User: The target is an excisionase family DNA binding protein from Ancylobacter: MPIVHSATKAQAEDLRKEVFTLRQLHHVFAIPPSSAYRYMAEGRLQSIKIGGRRLVRRADVETFLAVQAGEDRR

The starting binder is a nanobody: QVQLAESGGGLVQAGGSLRLSCAASGRTSSISSMGWFRQAPGKERDFVAGILWDGGDTYYADSVKGRFTITRDNYKNTLYLQMDSLKPEDTAVYYCKGVLRLGGGYSYENVWGQGTLVTVSS

Co-folded model of the target and the binder:
Amino acid sequence: MPIVHSATKAQAEDLRKEVFTLRQLHHVFAIPPSSAYRYMAEGRLQSIKIGGRRLVRRADVETFLAVQAGEDRR
Amino acid sequence: QVQLAESGGGLVQAGGSLRLSCAASGRTSSISSMGWFRQAPGKERDFVAGILWDGGDTYYADSVKGRFTITRDNYKNTLYLQMDSLKPEDTAVYYCKGVLRLGGGYSYENVWGQGTLVTVSS
Repeated sequence: MPIVHSATKAQAEDLRKEVFTLRQLHHVFAIPPSSAYRYMAEGRLQSIKIGGRRLVRRADVETFLAVQAGEDRR
Repeated sequence: QVQLAESGGGLVQAGGSLRLSCAASGRTSSISSMGWFRQAPGKERDFVAGILWDGGDTYYADSVKGRFTITRDNYKNTLYLQMDSLKPEDTAVYYCKGVLRLGGGYSYENVWGQGTLVTVSS
């Protein structure tokens, strides 16, 4: 069992990350991987691929969320 | 910095096939993803299919799954849309879209082609 201290530190580190895996994107921003892939294919969410891992930069997810909060069809 | 040119549109009978091409030129190393959109008269531009440039992952609108196939040729910097089992409801101007990664990867720009008309007669 992870101790409370370890889980709290891991949560804080995830919130400070500049780059996210799709699993972290789900846990931190509540974006499921299937939705993330759809948004990426539509050109709404940007990502990079490094060594076989698909990653999303914080700036890209924040841009995506800002557009979702406004009108995506402007 | 990047120009997109569609081709391959035309008139086809229902049940027929067409293949659209979208040639990308210029600073193509900036391309992050590409896709196809379509716009029927009086309607909004709708997503058809897209591909992530690194790794080649694809996604399709439900209305075209199983009938349309998106592919690419990285050597030629060309995106294709193979359209099979065409229906009159597929009639639209088809646009190629590119998403460019700029500013060292911190900003993005959309680029669109001029469009190519596909007409499916019954």

Where do they meet?

Model: The site spans the target's helical Y37, R38, M40, A41, E42 and D60, strand residues I48, K49 and R54, and loop residues G43, Q46, S47 and R57. Numbering runs sequentially along each chain, without an antibody scheme. All structures and binding effects here are a model's predictions, presumably reasonable but not measured.

User: Each mutant edits the binder and is compared with the running best. In CDR2, Y59 rests on target A41. Is it true that Y59W would impair recognition?

Model: Not true; predicted recognition stays steady. The mutant cannot be placed reliably, so its contacts offer no explanation. The starting design remains the running best.

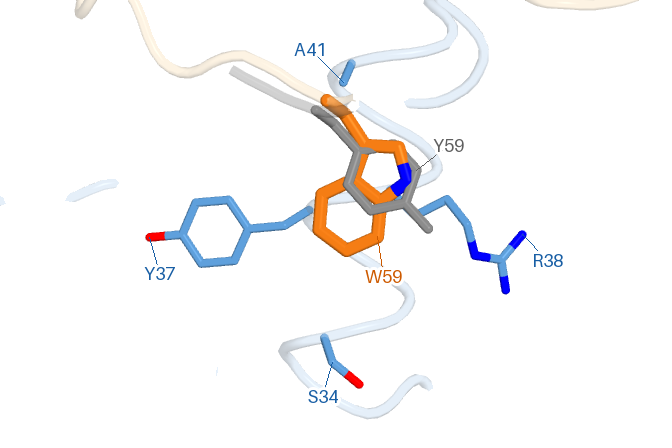
Y59W near target S34, Y37, R38 and A41, with the old side chain gray, the new one orange and target residues blue. These views use one predicted model apiece and draw its polar contacts as dashes; the text follows the consensus of the predictions, so the two can differ.

User: In CDR3, Y108 lies against target Q46 and D60, hydrogen bonding to D60. Could Y108W give a tighter hold?

Model: No, the modelled hold stays similar, so tyrosine stays. Tryptophan keeps Q46 but loses D60, and binder G105 loses its backbone bond to target R57. A large aromatic ring may be enough here.

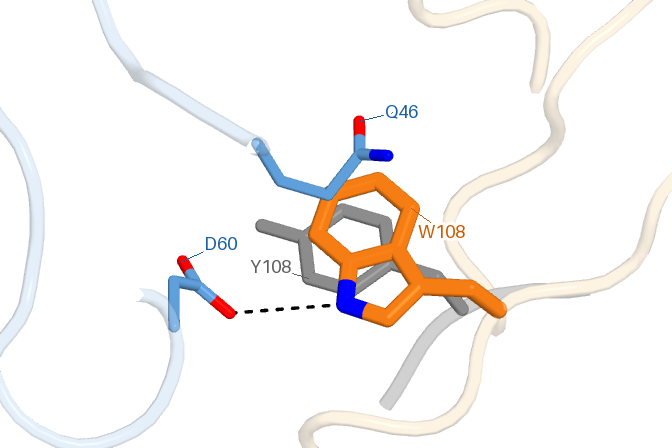
Y108W beside target Q46 and D60.

User: G104 in CDR3 grazes target R57. How does G104R change affinity?

Model: The prediction leaves it about unchanged. Arginine finds no lasting partner on the target, which likely explains the indifference, and is not kept.

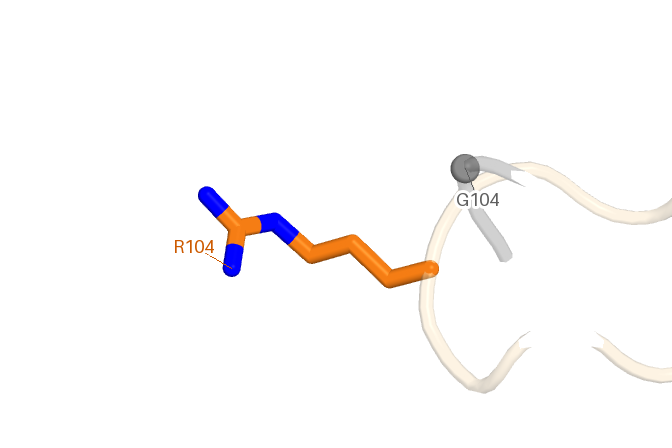
G104R, with the old binder laid onto the new pose and no target residue close enough to draw.

User: L52 in CDR2 presses against target M40 and R54. Is binding preserved with L52V?

Model: No, predicted binding is reduced, and leucine stays. The pose is uncertain, but valine may be too short to reach those side chains.

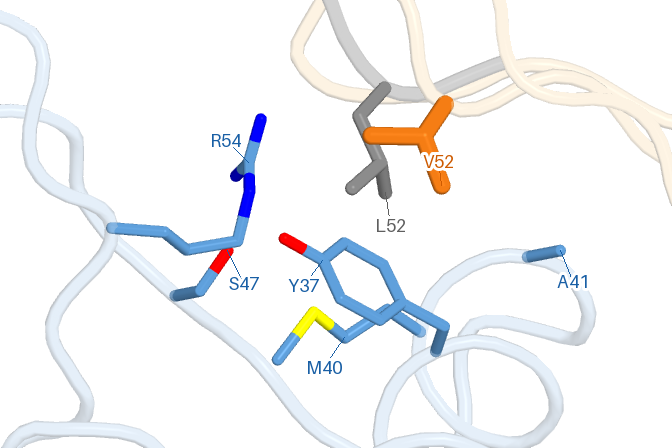
L52V among target Y37, M40, A41, S47 and R54.

User: D57 in CDR2 forms a salt bridge with target R54. D57E would impair recognition: true?

Model: Not true; recognition is predicted to improve, making this the running best. Glutamate keeps R54, adds a salt bridge to target K49 and leans on target Y37. Its extra methylene probably lets the charge reach both basic residues.

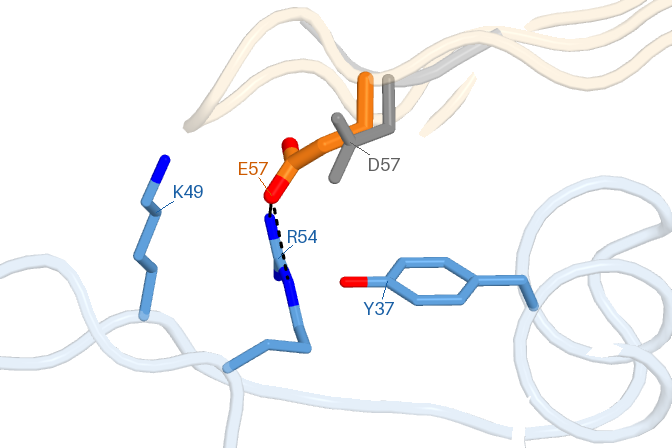
D57E with target Y37, K49 and R54.

User: S33 in CDR1 only brushes target M40 and G43. Could S33T tighten the hold?

Model: Yes, the computed hold is tighter, and the edit carries forward. Threonine settles against target A41, its added methyl plausibly filling a small gap.

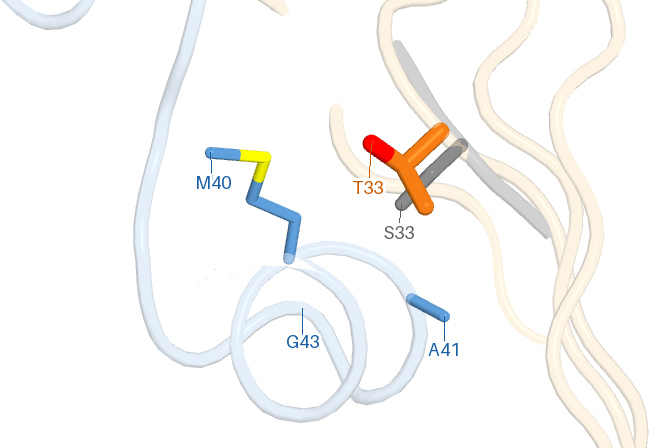
S33T near target M40, A41 and G43.

User: G50 in CDR2 has slight contact with target A41. What does G50P do to affinity?

Model: It probably lowers it, by the prediction, so glycine stays. Proline meets A41, while binder T33 loses that contact and binder F47 shifts from target A41 and E42 to R38. Despite new contacts from binder F37 and Y59, the ring seems to disturb a close fit.

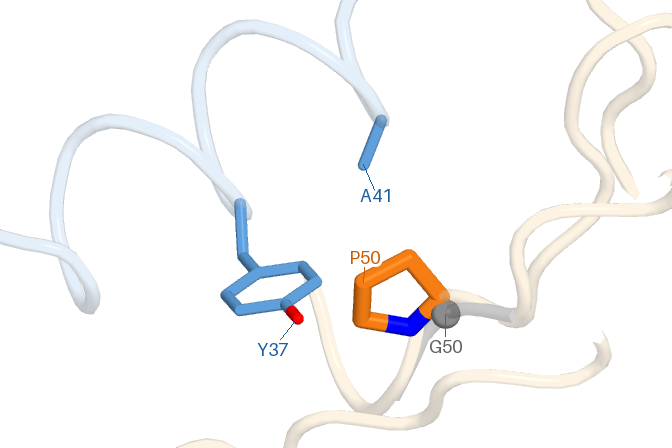
G50P near target Y37 and A41, with the old binder laid onto the new pose.

User: E57 pairs with target K49 and R54 and touches Y37. Does binding survive E57F?

Model: No, modelled binding falls sharply, and glutamate stays. Phenylalanine still touches Y37 but cannot form the salt bridges, suggesting that charge is this position's main contribution.

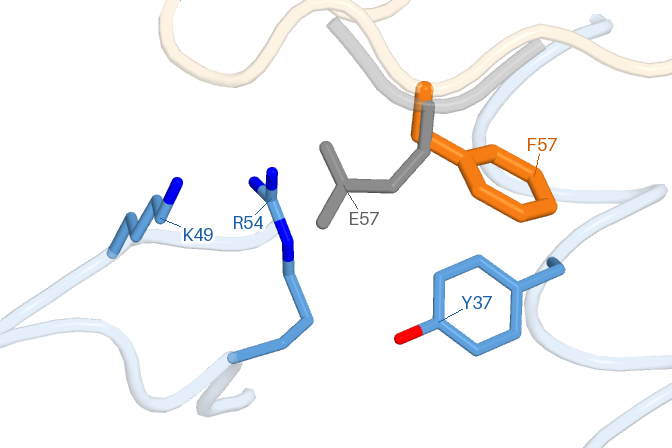
E57F with target Y37, K49 and R54.

User: Y59 now sits against target R38 and A41. Would Y59I impair recognition?

Model: No, predicted recognition improves, and this becomes the running best. Isoleucine keeps both contacts and adds target Y37, while binder F47 gains target R38. A compact, branched side chain may fit this helix better than tyrosine or tryptophan.

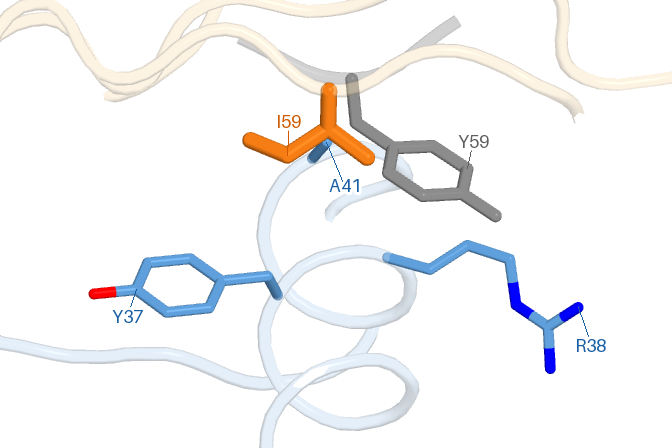
Y59I against target Y37, R38 and A41.

User: In CDR1, S32 skims target Q46, while S29, like L100 in CDR3, has no stable contact. Could S29F+S32V+L100V give a tighter hold?

Model: Yes, a tighter hold is predicted, and all three carry forward. F29 and V100 make no stable contact, and V32 only grazes target Q46 and S47. Binder V99 gains target G43, but binder R101 and G105 lose hydrogen bonds to target S47 and R57. These contacts do not explain the gain, and no single edit can take the credit.

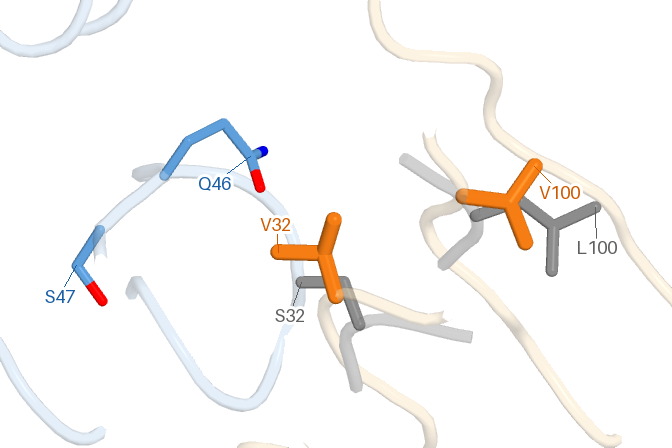
S32V and L100V, with target Q46 and S47.

User: G50 still lies just within reach of target A41. How does G50T affect affinity?

Model: Computed affinity drops steeply, so glycine stays. Threonine touches A41 and hydrogen bonds to its backbone, and binder E57 leans on target K49. However, binder T33, F47 and I59 lose target A41, E42 and R38, respectively. As with proline, added bulk appears to displace the neighbours.

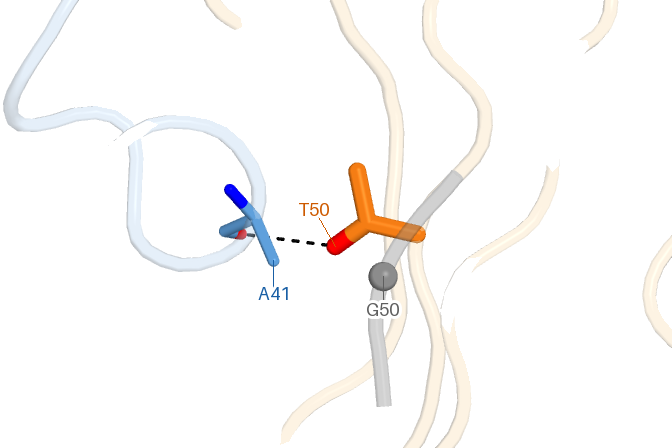
G50T beside target A41.

User: Y108 now contacts target Q46 and D60, with hydrogen bonds to R57 and D60. Is binding preserved with Y108K?

Model: No, it is greatly reduced in the model, and the edit is dropped. Lysine keeps only Q46 and forms no salt bridge with D60. Binder D54 also loses its bond to the target K49 backbone, and binder V99 leaves target G43. The ring may have been bracing the wider interface.

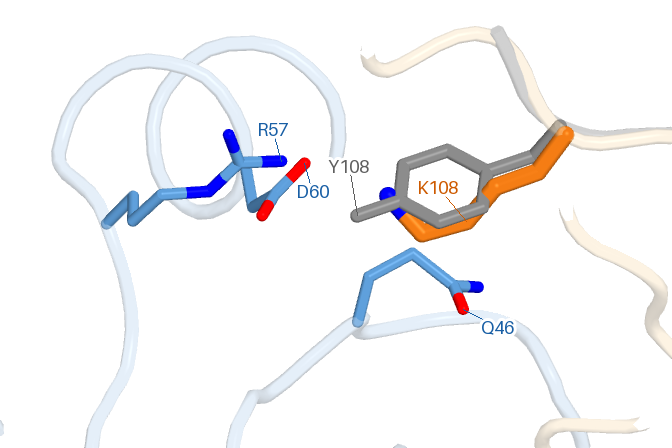
Y108K with target Q46, R57 and D60.

User: E57 bridges target K49 and R54 beside Y37. In CDR3, V99 rests on target G43 and N110 brushes it. E57D+V99I+N110W would impair recognition: true?

Model: True, predicted recognition is badly impaired, and none is kept. No dependable pose emerges. Returning to aspartate undoes an earlier gain, and the larger residues might crowd G43, but their effects cannot be separated.

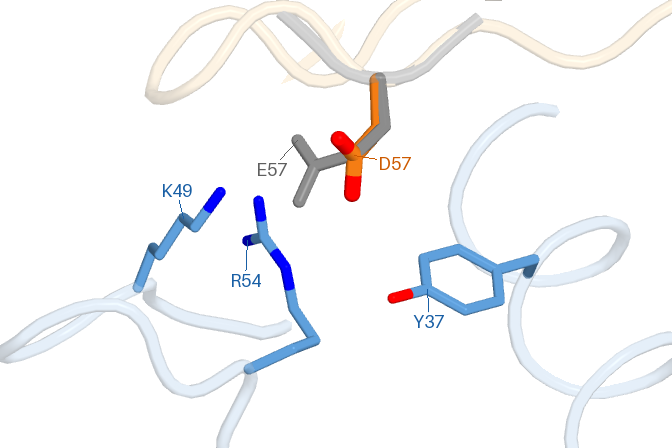
E57D near target Y37, K49 and R54, with the mutant laid onto the earlier design's pose.

User: Could Y108N, replacing the tyrosine that meets target Q46, R57 and D60, tighten the hold?

Model: No, the modelled hold is far looser, so tyrosine stays. Asparagine touches and hydrogen bonds to Q46 but misses R57 and D60, and binder V99 again loses target G43. Since tryptophan lost D60 harmlessly in an earlier design, the missing ring is the likelier cause.

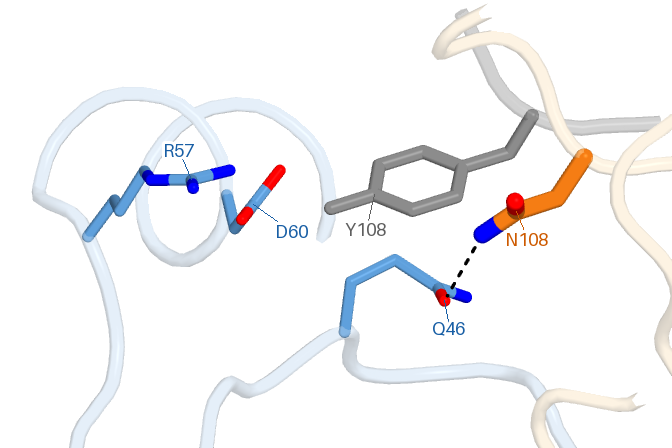
Y108N with target Q46, R57 and D60.

User: G55 in CDR2 lightly touches target K49 and R54. How does G55A change affinity?

Model: It is predicted to lower it greatly, and glycine stays. With no trustworthy pose, the cause is unclear. The loop may need a backbone shape that favors glycine, or lack room for a methyl.

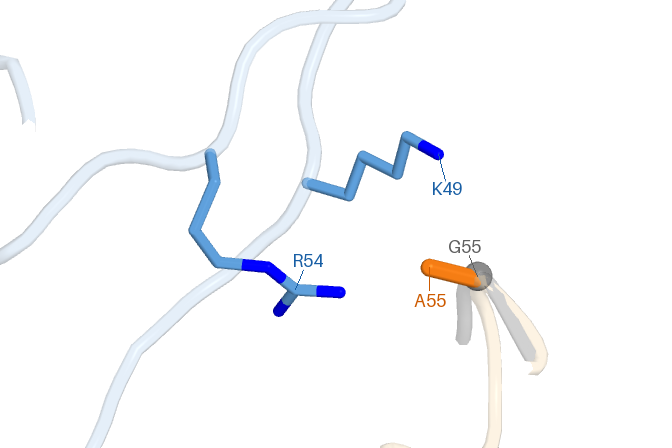
G55A near target K49 and R54, with the mutant laid onto the earlier design's pose.

User: G50 grazes target A41, L52 lies against target Y37, M40 and R54, and K97 in CDR3 hydrogen bonds to the target E42 backbone. Is binding preserved with G50E+L52F+K97H?

Model: No, computed binding is much reduced, the pose is unresolved, and the edits are dropped. Crowding at position 50 would fit the earlier mutants, but any of these edits could contribute.

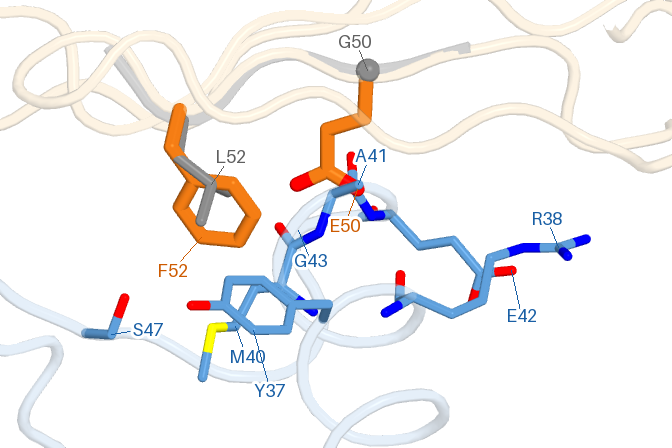
L52F and G50E near target Y37, R38, M40, A41, E42, G43 and S47, with the mutant laid onto the earlier design's pose.

User: Which design is best overall?

Model: The one carrying S29F+S32V+S33T+D57E+Y59I+L100V, which is predicted to bind far better than the start and has a confidently modelled interface: QVQLAESGGGLVQAGGSLRLSCAASGRTFSIVTMGWFRQAPGKERDFVAGILWDGGETIYADSVKGRFTITRDNYKNTLYLQMDSLKPEDTAVYYCKGVVRLGGGYSYENVWGQGTLVTVSS

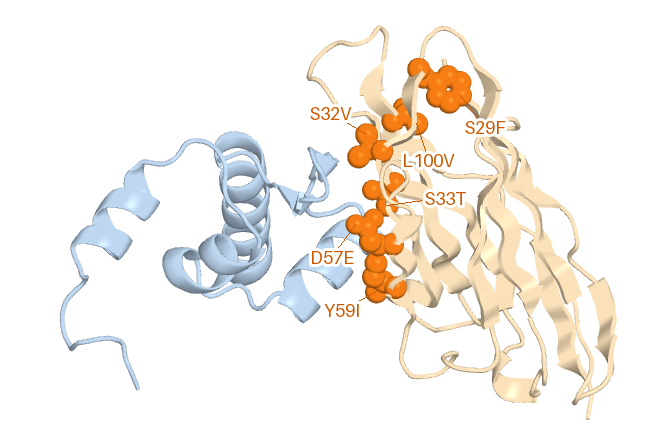
The final complex, with the target pale blue, the binder pale orange and side chains that differ from the start as orange spheres.

User: What does this target want from a binder?

Model: The predictions favor close, mostly nonpolar packing on the target helix from Y37 to E42, supplied by binder T33, L52 and I59 with framework F37 and F47. Target K49 and R54 call for acidic partners: binder D54 and, at 57, the longer reach of glutamate. In CDR3, they favor a large aromatic at 108 against target Q46, with tyrosine also bonding to R57 and D60, while binder K97 and V99 meet target E42 and G43.

They argue against replacing the binder's glycines at 50 and 55, shortening L52, removing the charge at 57, or trading the ring at 108 for lysine or asparagine.